Target, a DUF6881 domain-containing protein from Gammaproteobacteria: MQYLKIKWLHEFEDEPVLIYSELTDDRSEIRKVEVFPNGDYGYAYDGGIKGTTQLSETPLPTEQEIASDPQFEPRVIAKEEFNGVWEKAVSS

Starting nanobody, numbered sequentially along the chain: EVQLVESGGGVVQPGGSLRLSCAASGFTFSYYVMYWYRQAAGIERELIARISRAGSANYVDSVKGRFTISRDNSENTMYLQMNSLRAEDTGLYYCAKNRTPDFYSNEGLIWGQGTLVTVSS

Co-folded model of the target and the binder:
Amino acid sequence: MQYLKIKWLHEFEDEPVLIYSELTDDRSEIRKVEVFPNGDYGYAYDGGIKGTTQLSETPLPTEQEIASDPQFEPRVIAKEEFNGVWEKAVSS
Amino acid sequence: EVQLVESGGGVVQPGGSLRLSCAASGFTFSYYVMYWYRQAAGIERELIARISRAGSANYVDSVKGRFTISRDNSENTMYLQMNSLRAEDTGLYYCAKNRTPDFYSNEGLIWGQGTLVTVSS
């Protein structure tokens, strides 16, 4: 399992500014949290979604590939950090 | 099969208007941020507008106030209303989407065939 936090630099009011992903070893996304500019959360997992958030239909590209677009700033994070934001998203 | 089909291009005089359409099929349109690009002869394609999944618009400075991007998710169609057209707006106009809904562009975008806009006096 690998955990990502991706900062998305944009000026939209209704797209996420932070995207958190839980990835299997083959980079398939199994949980996702989106944090929107107003502080709202979206989330997705095998059992459902909240809001507009959808699991990736394909394995995620590498962090280097993601960062090749300067709009995105990916970072590998610990499982505990992901689980913290997950708990906030599902309880909100 | 993913398809993006642009239409509505044509020849107009300076100060005129055109409305472009991008008909989308083969994917869940509402999951994607969508884009308009244009390409003048001998120049790389340039982003001109993008629209969020929920319809919020973002424009480059050269088209702000003249162009309006919109979408109708129930019709799988994106639009570009172009007003106050100038000679420098002449070019081939493309709609585009990311390969995946994740917004990450590691191989570029998926493009339509383009529709030609000619602004001439």
């Amino acid at each position: 399992m690998q955990y990502l936090k991706i900062k998305w630099l944009h000026e939209f009011e209704d797209e996420p500014v932070l995207i958190y992903s839980e990835l299997t070893d083959d980079r398939s996304e199994i949980r996702k949290v989106e944090v929107f500019p107003n502080g709202d959360y979206g989330y997705a997992y095998d059992g459902g979604i909240k809001g507009t958030t959808q699991l990736s239909e394909t394995p995620l590209p590498t962090e280097q590939e993601i960062a090749s677009d300067p709009q995105f700033e990916p970072r590998v994070i610990a499982k505990e950090e992901f689980n913290g934001v997950w708990e906030k998203a599902v309880s909100s | 099969e993913v398809q993006l089909v642009e239409s509505g291009g044509g020849v107009v005089q300076p100060g005129g208007s055109l409305r472009l359409s991008c008909a989308a099929s083969g994917f869940t349109f509402s999951y994607y941020v969508m884009y308009w690009y244009r390409q003048a002869a001998g120049i790389e394609r340039e982003l001109i507008a993008r629209i969020s999944r929920a319809g919020s618009a973002n424009y480059v400075d050269s088209v702000k106030g003249r162009f309006t991007i919109s979408r109708d998710n129930s019709e799988n169609t994106m639009y570009l209303q172009m007003n106050s057209l100038r000679a420098e707006d002449t070019g081939l106009y493309y709609c585009a989407k990311n390969r995946t809904p994740d917004f990450y562009s590691n191989e570029g975008l998926i493009w339509g065939q383009g529709t030609l806009v000619t602004v001439s006096s």

All structures and binding outcomes here were computed predictions, with no experiment behind them.

The first step made the mutation Tyr104Gln in the binder's CDR3, where the tyrosine lay against the target's Ile6, Ile19, Leu60, Ile66 and Phe72. The variant came out level in the prediction, so the start remained the incumbent. Glutamine kept only the Phe72 contact, but the binder shifted and its Thr28 and Tyr32 gained hydrogen bonds to target Glu57, which may have offset the lost packing.

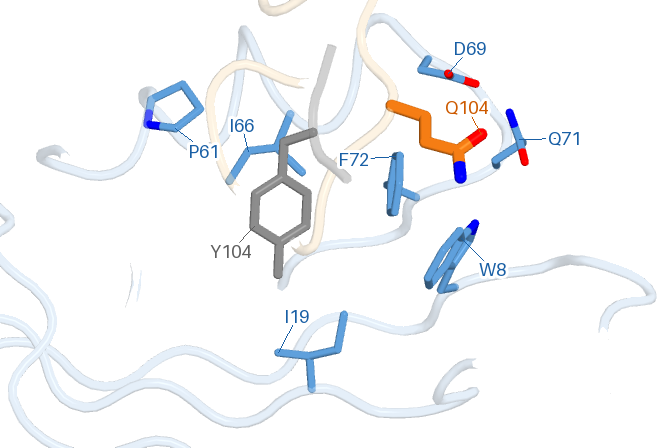
Tyr104Gln (old side chain gray, new one orange), with target residues including Ile19, Ile66 and Phe72 in blue. Dashes in these pictures mark polar contacts in a single prediction; only those that persist from model to model count as bonds in the text.

Asp102Thr replaced a CDR3 aspartate that formed a salt bridge with target Lys32 and a hydrogen bond with target Ser56, close to the target's negatively charged Glu29. Predicted binding was about the same, and the mutation was not kept. Threonine hydrogen-bonded to Lys32, so relief from repulsion perhaps balanced the loss of the salt bridge.

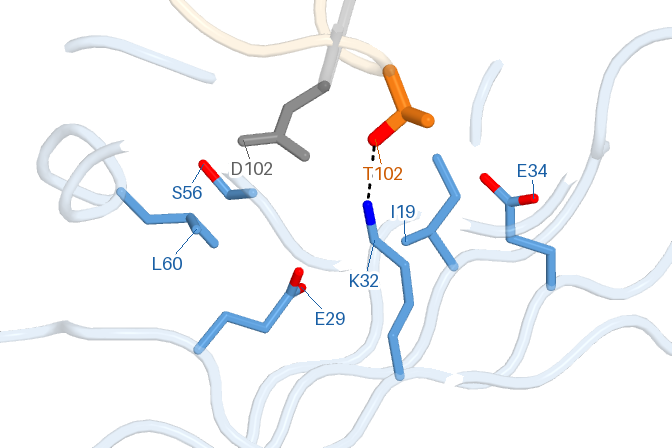
Asp102Thr beside target Glu29, Lys32 and Ser56.

In CDR1, Val33Tyr enlarged a residue that rested on target Phe12. This variant was predicted to bind worse than the incumbent. It could not be placed reliably on the target, possibly because the space beside Phe12 was too tight for another ring.

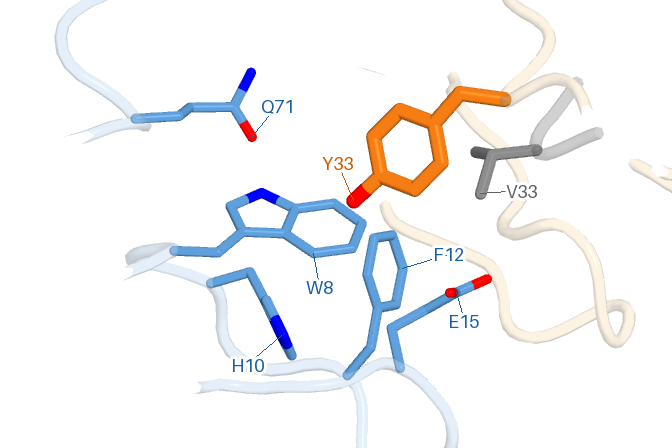
Val33Tyr with target Trp8, Phe12 and Glu15.

Ser56Asn changed a CDR2 serine that only grazed target Phe12 and Asp14. It came out behind in the prediction. No dependable model of the complex emerged, and the serine's faint contacts did not explain the loss.

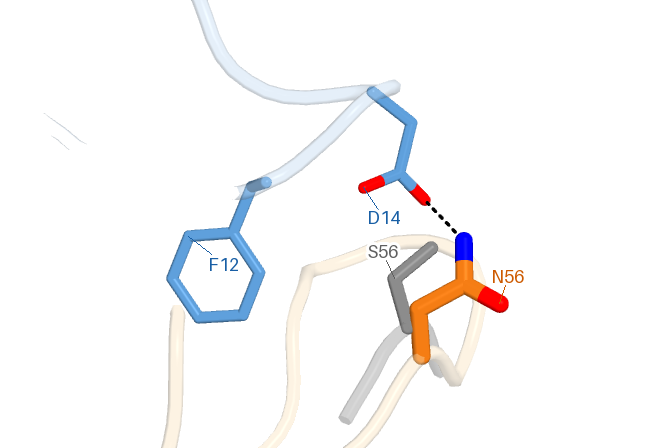
The binder's Ser56Asn near target Phe12 and Asp14.

Tyr31Lys+Ser52Thr+Tyr104Leu+Asn106Ser spanned the three CDRs. Tyr31 had touched target Gln54, Ser52 the target's Phe12, Asp14 and Glu15, Tyr104 the hydrophobic patch around target Ile66, and Asn106 target Glu65. The combination was expected to hurt binding. Its placement was uncertain, and this step alone could not assign the blame.

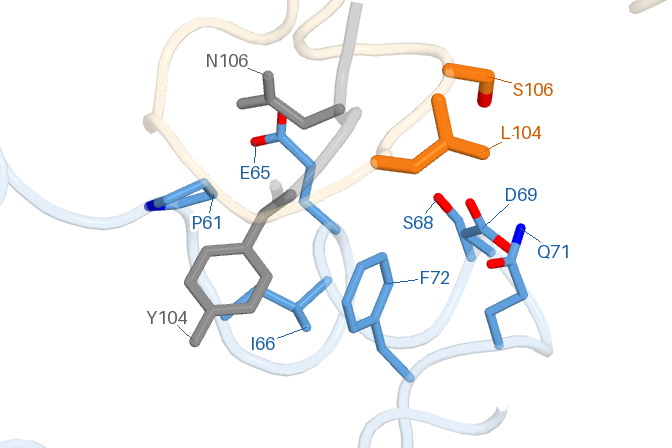
Tyr104Leu+Asn106Ser with target Glu65, Ile66 and Phe72.

Ala54Tyr+Asn106Glu altered a CDR2 alanine that brushed target Asp14 and the CDR3 asparagine lying against target Glu65. The pair fell behind in the prediction, with no well-defined binding mode. A glutamate beside Glu65 could have been repelled, though the bulky tyrosine may equally have been responsible.

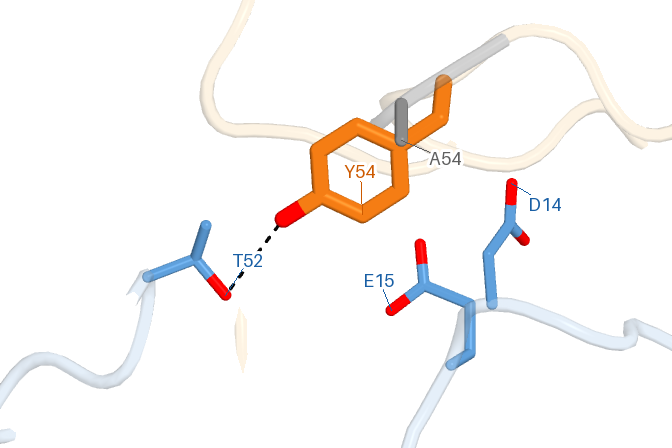
Ala54Tyr with target Asp14, Glu15 and Thr52.

Ser52Thr was then tried alone. This CDR2 serine sat against target Phe12 and Glu15 and hydrogen-bonded to target Asp14. The variant was predicted to bind worse and gave no reliable complex. Threonine retains a hydroxyl, so its extra methyl group probably crowded a snug site, and might have done so in the earlier combination too.

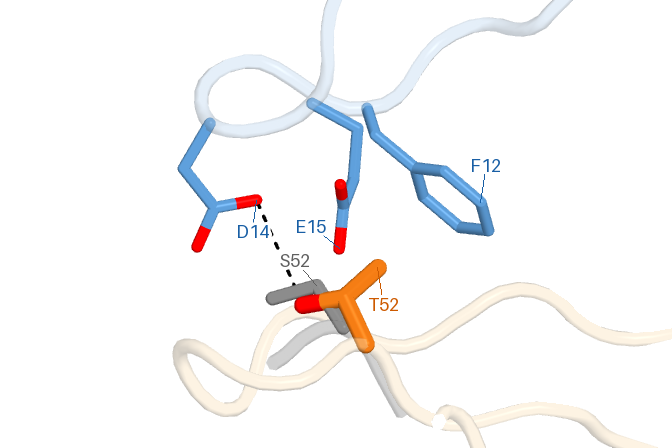
Ser52Thr among target Phe12, Asp14 and Glu15.

Tyr35Ile+Arg99Gly changed a residue in CDR1 and another in CDR3, neither in steady contact with the target. The pair came out ahead in the prediction and became the incumbent. The new residues made no steady contact either, but binder Val33 gained packing against target Trp8 and Glu15, and binder Thr28 bonded to target Glu57. The binder's Phe103 and Tyr104 lost contact with target Trp8 and Phe72, respectively. The benefit was presumably indirect, with smaller side chains letting the loops resettle, and could not be credited to either mutation alone.

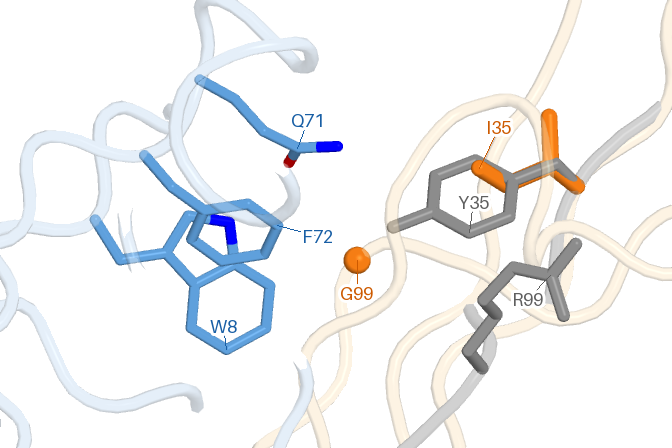
Tyr35Ile+Arg99Gly, with the old binder overlaid on the new pose, near target Trp8, Gln71 and Phe72.

Arg53His replaced a CDR2 arginine that formed salt bridges with target Glu15 and Glu34 and a hydrogen bond to the backbone of target Thr52. Predicted binding was far worse, and the binder found no convincing position. Histidine, shorter and mostly neutral, probably could not bridge the two carboxylates.

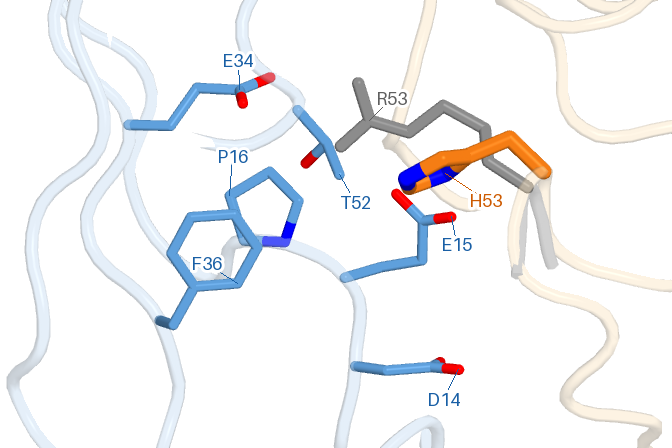
Arg53His, overlaid on the earlier design's pose, with target Glu15, Glu34 and Thr52.

The next step was Tyr31Leu+Ile51Phe+Ala57Asn+Ser105Lys. Tyr31 had hydrogen-bonded to target Gln54 and lain against target Glu57. Ile51 and Ala57 had only skimmed target Phe12, and Ser105 the target's Pro61, Glu65 and Ser68. The set came out far behind in the prediction, without a trustworthy pose. Leucine cannot make the tyrosine's hydrogen bond, but any of the three enlarged side chains could also have contributed.

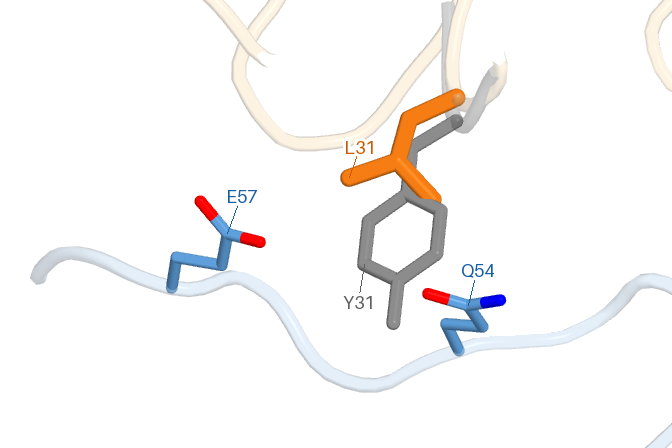
Tyr31Leu beside target Gln54 and Glu57.

Tyr32Arg+Arg53Gln exchanged a CDR1 tyrosine bonded to target Glu57 and the arginine paired with target Glu15 and Glu34. Together they were expected to hurt binding badly. The complex could not be modelled with confidence. As with histidine, losing the positive charge at binder position 53 was a likely cause, although Arg32 was never tested separately.

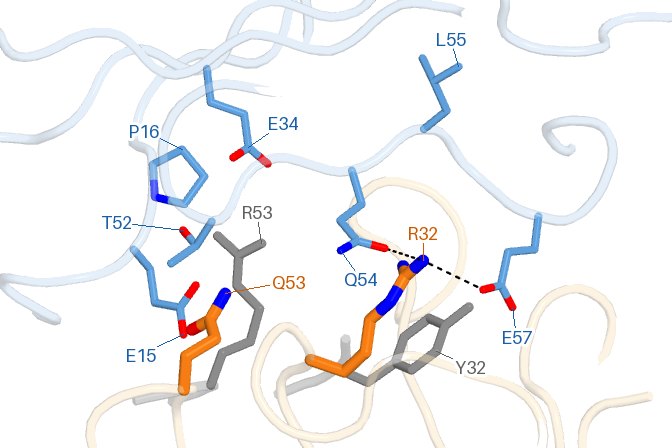
Tyr32Arg+Arg53Gln with target Glu15, Glu34 and Glu57.

In Thr28Gln+Asn106Asp, the CDR1 threonine had hydrogen-bonded to target Glu57, while the CDR3 asparagine no longer had a steady partner. The variant was predicted to bind worse. Neither new residue engaged the target consistently, and target Phe72 traded its contact with binder Phe103 for one with Tyr104. Lost hydrogen bonds, from binder Thr28 and Asp102, may have accounted for the decline.

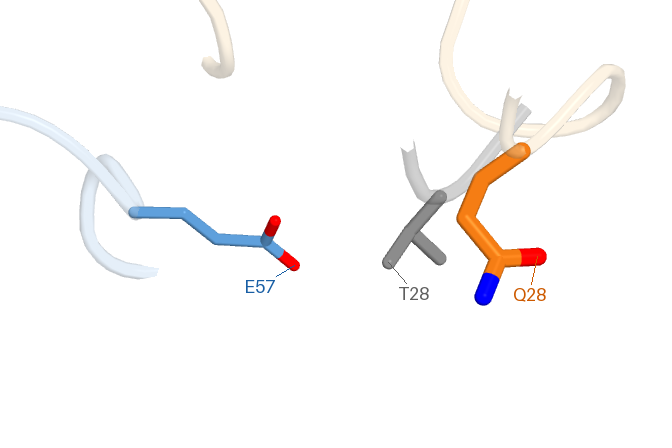
Thr28Gln near target Glu57.

Ile51Trp+Asn58Ile+Pro101Glu+Ser105Tyr covered CDR2 and CDR3. Asn58 had rested on target Phe12, whereas Ile51, Pro101 and Ser105 made only glancing contacts, with the target's Phe12, Lys32 and Glu65 region, respectively. The prediction put this variant far behind the incumbent. With no credible complex to inspect, the cause stayed open, though the two large new rings may have been hard to accommodate.

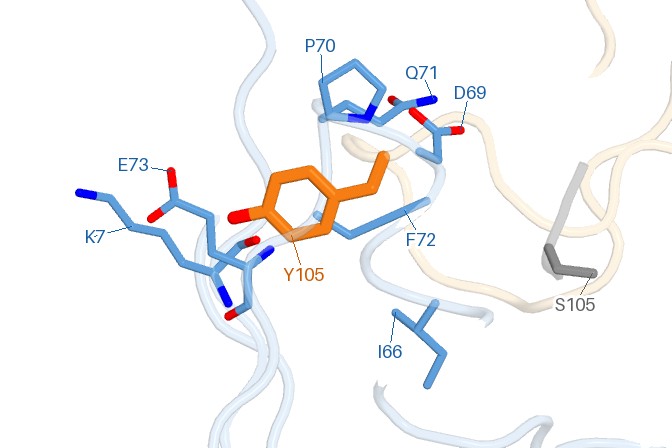
Ser105Tyr, overlaid on the earlier design's pose, with target Ile66, Asp69, Gln71 and Phe72.

Tyr31Arg+Asn98Asp+Thr100Tyr+Pro101Ala changed the tyrosine lying on target Gln54 and Glu57, along with three lightly engaged CDR3 residues. Asn98 had brushed target Gln71 and Phe72, Thr100 target Trp8 and Phe72, and Pro101 target Lys32. The variant was predicted to bind better, and all four mutations passed into the new incumbent.

Arg31 kept the tyrosine's contacts and added a salt bridge with target Glu57 and a hydrogen bond to the backbone of target Leu55. Tyr100 lay against the target's Trp8, Pro16, Ile19 and Phe72 and bonded to its Glu34, a setting that seemed to suit a ring with a polar tip. Asp98 hydrogen-bonded to target Gln71, and Ala101 just reached target Ser56. This step did not separate their contributions.

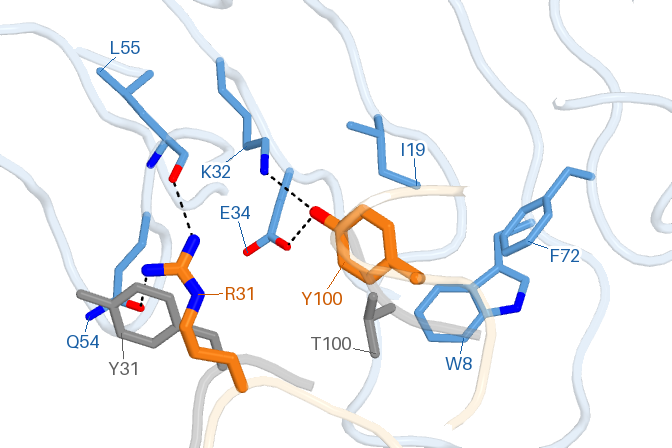
Tyr31Arg+Thr100Tyr with target Trp8, Ile19, Glu34, Gln54, Leu55 and Phe72.

Asp98Asn reversed one of those mutations, removing a carboxylate that bonded to target Gln71 but sat near the like charge of target Asp69. It came out far behind in the prediction. Asparagine scarcely reached Gln71, and binder Phe103 lost its packing against target Ile6, Leu60 and Pro61. Asp98 therefore mattered in this design, perhaps because its hydrogen bond held CDR3 in a shape that seated Phe103.

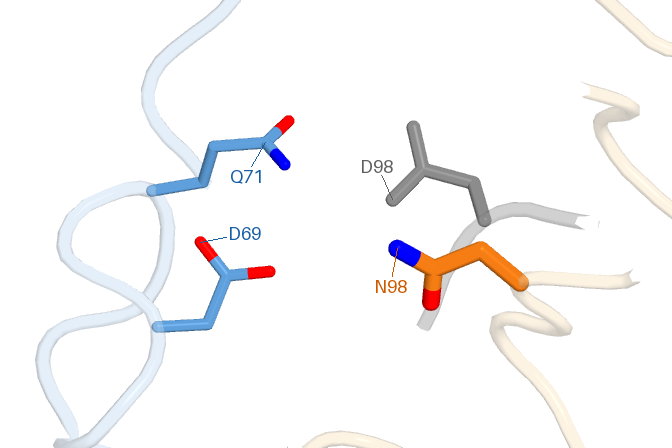
Asp98Asn beside target Asp69 and Gln71.

Arg31Glu+Ser52His+Gly99Ala+Asp102Ser replaced the arginine paired with target Glu57 and the serine bonded to target Asp14. Gly99 and Asp102 had made only marginal contacts, around target Gln71 and Thr58, respectively. The result was predicted to bind far worse and had no clear placement. An acid facing Glu57 and a ring at position 52, where even threonine had fared poorly, were both plausible causes.

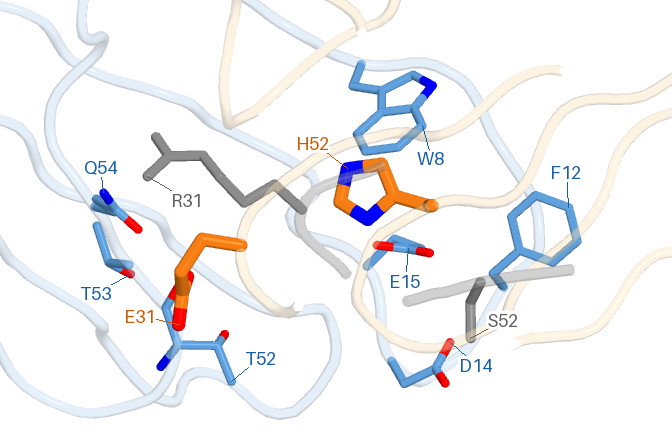
Arg31Glu+Ser52His with target Phe12, Asp14, Glu15 and Gln54.

Arg31Tyr+Ala57Thr+Gly99Glu+Tyr104Leu involved the same arginine, the lightly engaged Ala57 and Gly99, and a tyrosine that now rested on target Pro61 and bonded to the backbone of target Pro59. These mutations were expected to hurt binding severely. The binder shifted, Tyr31 lacked the salt bridge, and Leu104 made no lasting contact. Glu99 edged up to target Asp69, and binder Asp98 lost its bond to target Gln71. Several of these changes probably added up.

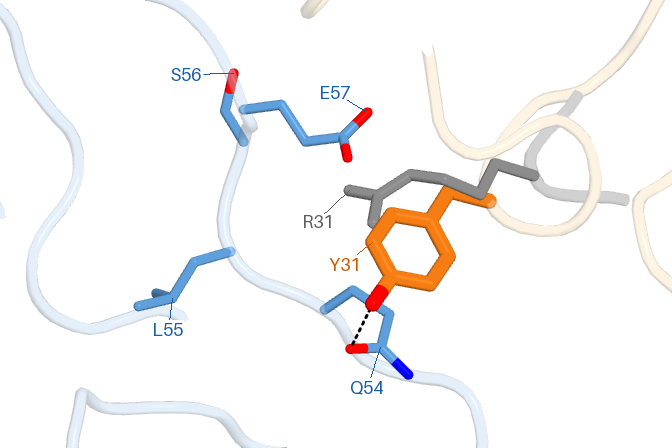
Arg31Tyr with target Gln54, Leu55 and Glu57.

Val33Ile+Arg50Gly+Ser52Asp+Phe103Asn changed three residues surrounding target Phe12, plus the phenylalanine seated on the target's Ile6, Leu60, Pro61, Ile66 and Phe72. Predicted binding fell far behind the incumbent's. In a shifted pose, Ile33 kept the valine's contacts, Gly50 lost the arginine's bond to target Gln71, and Asp52 faced the like charge of target Asp14. Asn103 hydrogen-bonded to the target's Ser56, Thr58 and Pro59, while binder Tyr104 took over part of the hydrophobic patch. These gains apparently did not make up for the repulsion and lost packing.

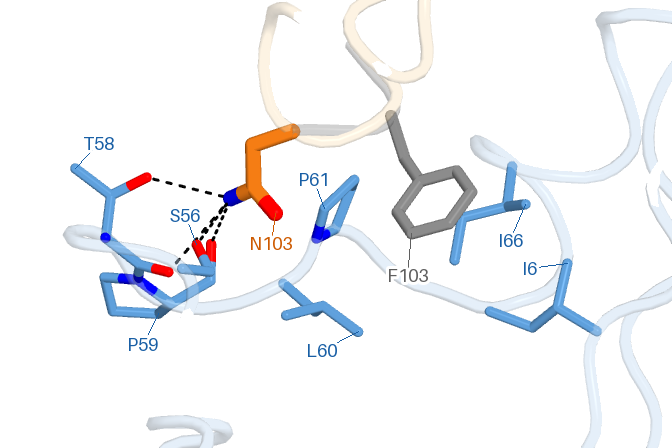
Phe103Asn with target Ile6, Ser56, Thr58, Pro59 and Leu60.

Ala101Pro restored the original CDR3 proline in place of an alanine that only skimmed target Ser56. It was predicted to bind better and became the incumbent. Proline made just faint contact with target Lys32 and Ser56, too little to explain the gain, but it may have stiffened the loop between binder Tyr100 and Phe103.

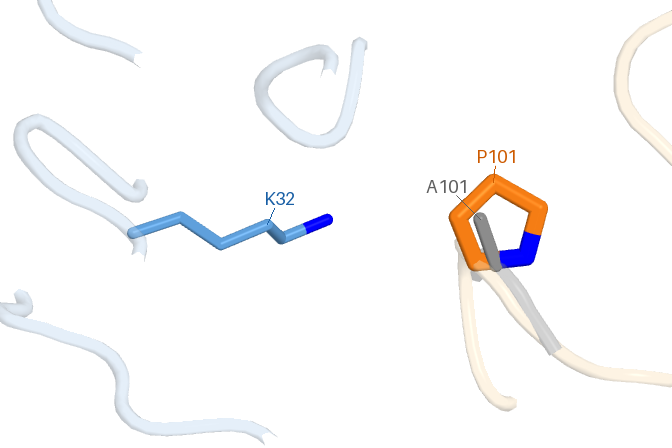
Ala101Pro near target Lys32.

That variant was the best overall. It carried Tyr31Arg+Tyr35Ile+Asn98Asp+Arg99Gly+Thr100Tyr, had a confidently modelled interface, and was predicted to bind far better than the start.

Its sequence: EVQLVESGGGVVQPGGSLRLSCAASGFTFSRYVMIWYRQAAGIERELIARISRAGSANYVDSVKGRFTISRDNSENTMYLQMNSLRAEDTGLYYCAKDGYPDFYSNEGLIWGQGTLVTVSS

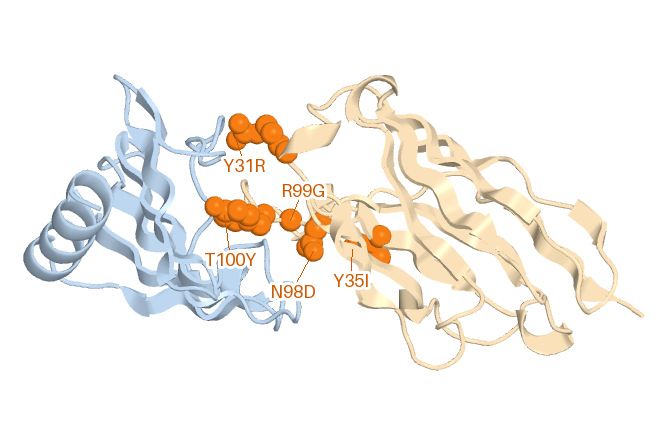
The whole final complex, with the target pale blue, the binder pale orange and the side chains that differ from the start as orange spheres.

The predictions favored a binder that met this target's acidic residues with arginines and its hydrophobic surface with aromatic rings. Binder Arg53 paired with target Glu15 and Glu34, and binder Arg31 with target Glu57. In CDR3, Tyr100 covered target Trp8, Ile19 and Phe72 while bonding to target Lys32 and Glu34. Phe103 filled the patch around target Ile6, Leu60 and Ile66, with Tyr104 at its edge on target Pro61. Single mutations supported Arg53, Asp98 as the partner of target Gln71, and Pro101, whereas Arg31, Tyr100 and the smaller Ile35 and Gly99 were favored only as parts of combinations.

Around target Phe12, the predictions favored a small serine at binder position 52 and a compact aliphatic residue at 33, flanked by the binder's Arg50, Ser56 and Asn58. They argued against extra bulk at 52, a tyrosine at 33, an asparagine at 56, and removing the charge at 53 or 98. Less directly, they also disfavored acids facing target Asp14 or Glu57 and a polar replacement for the binder's Phe103.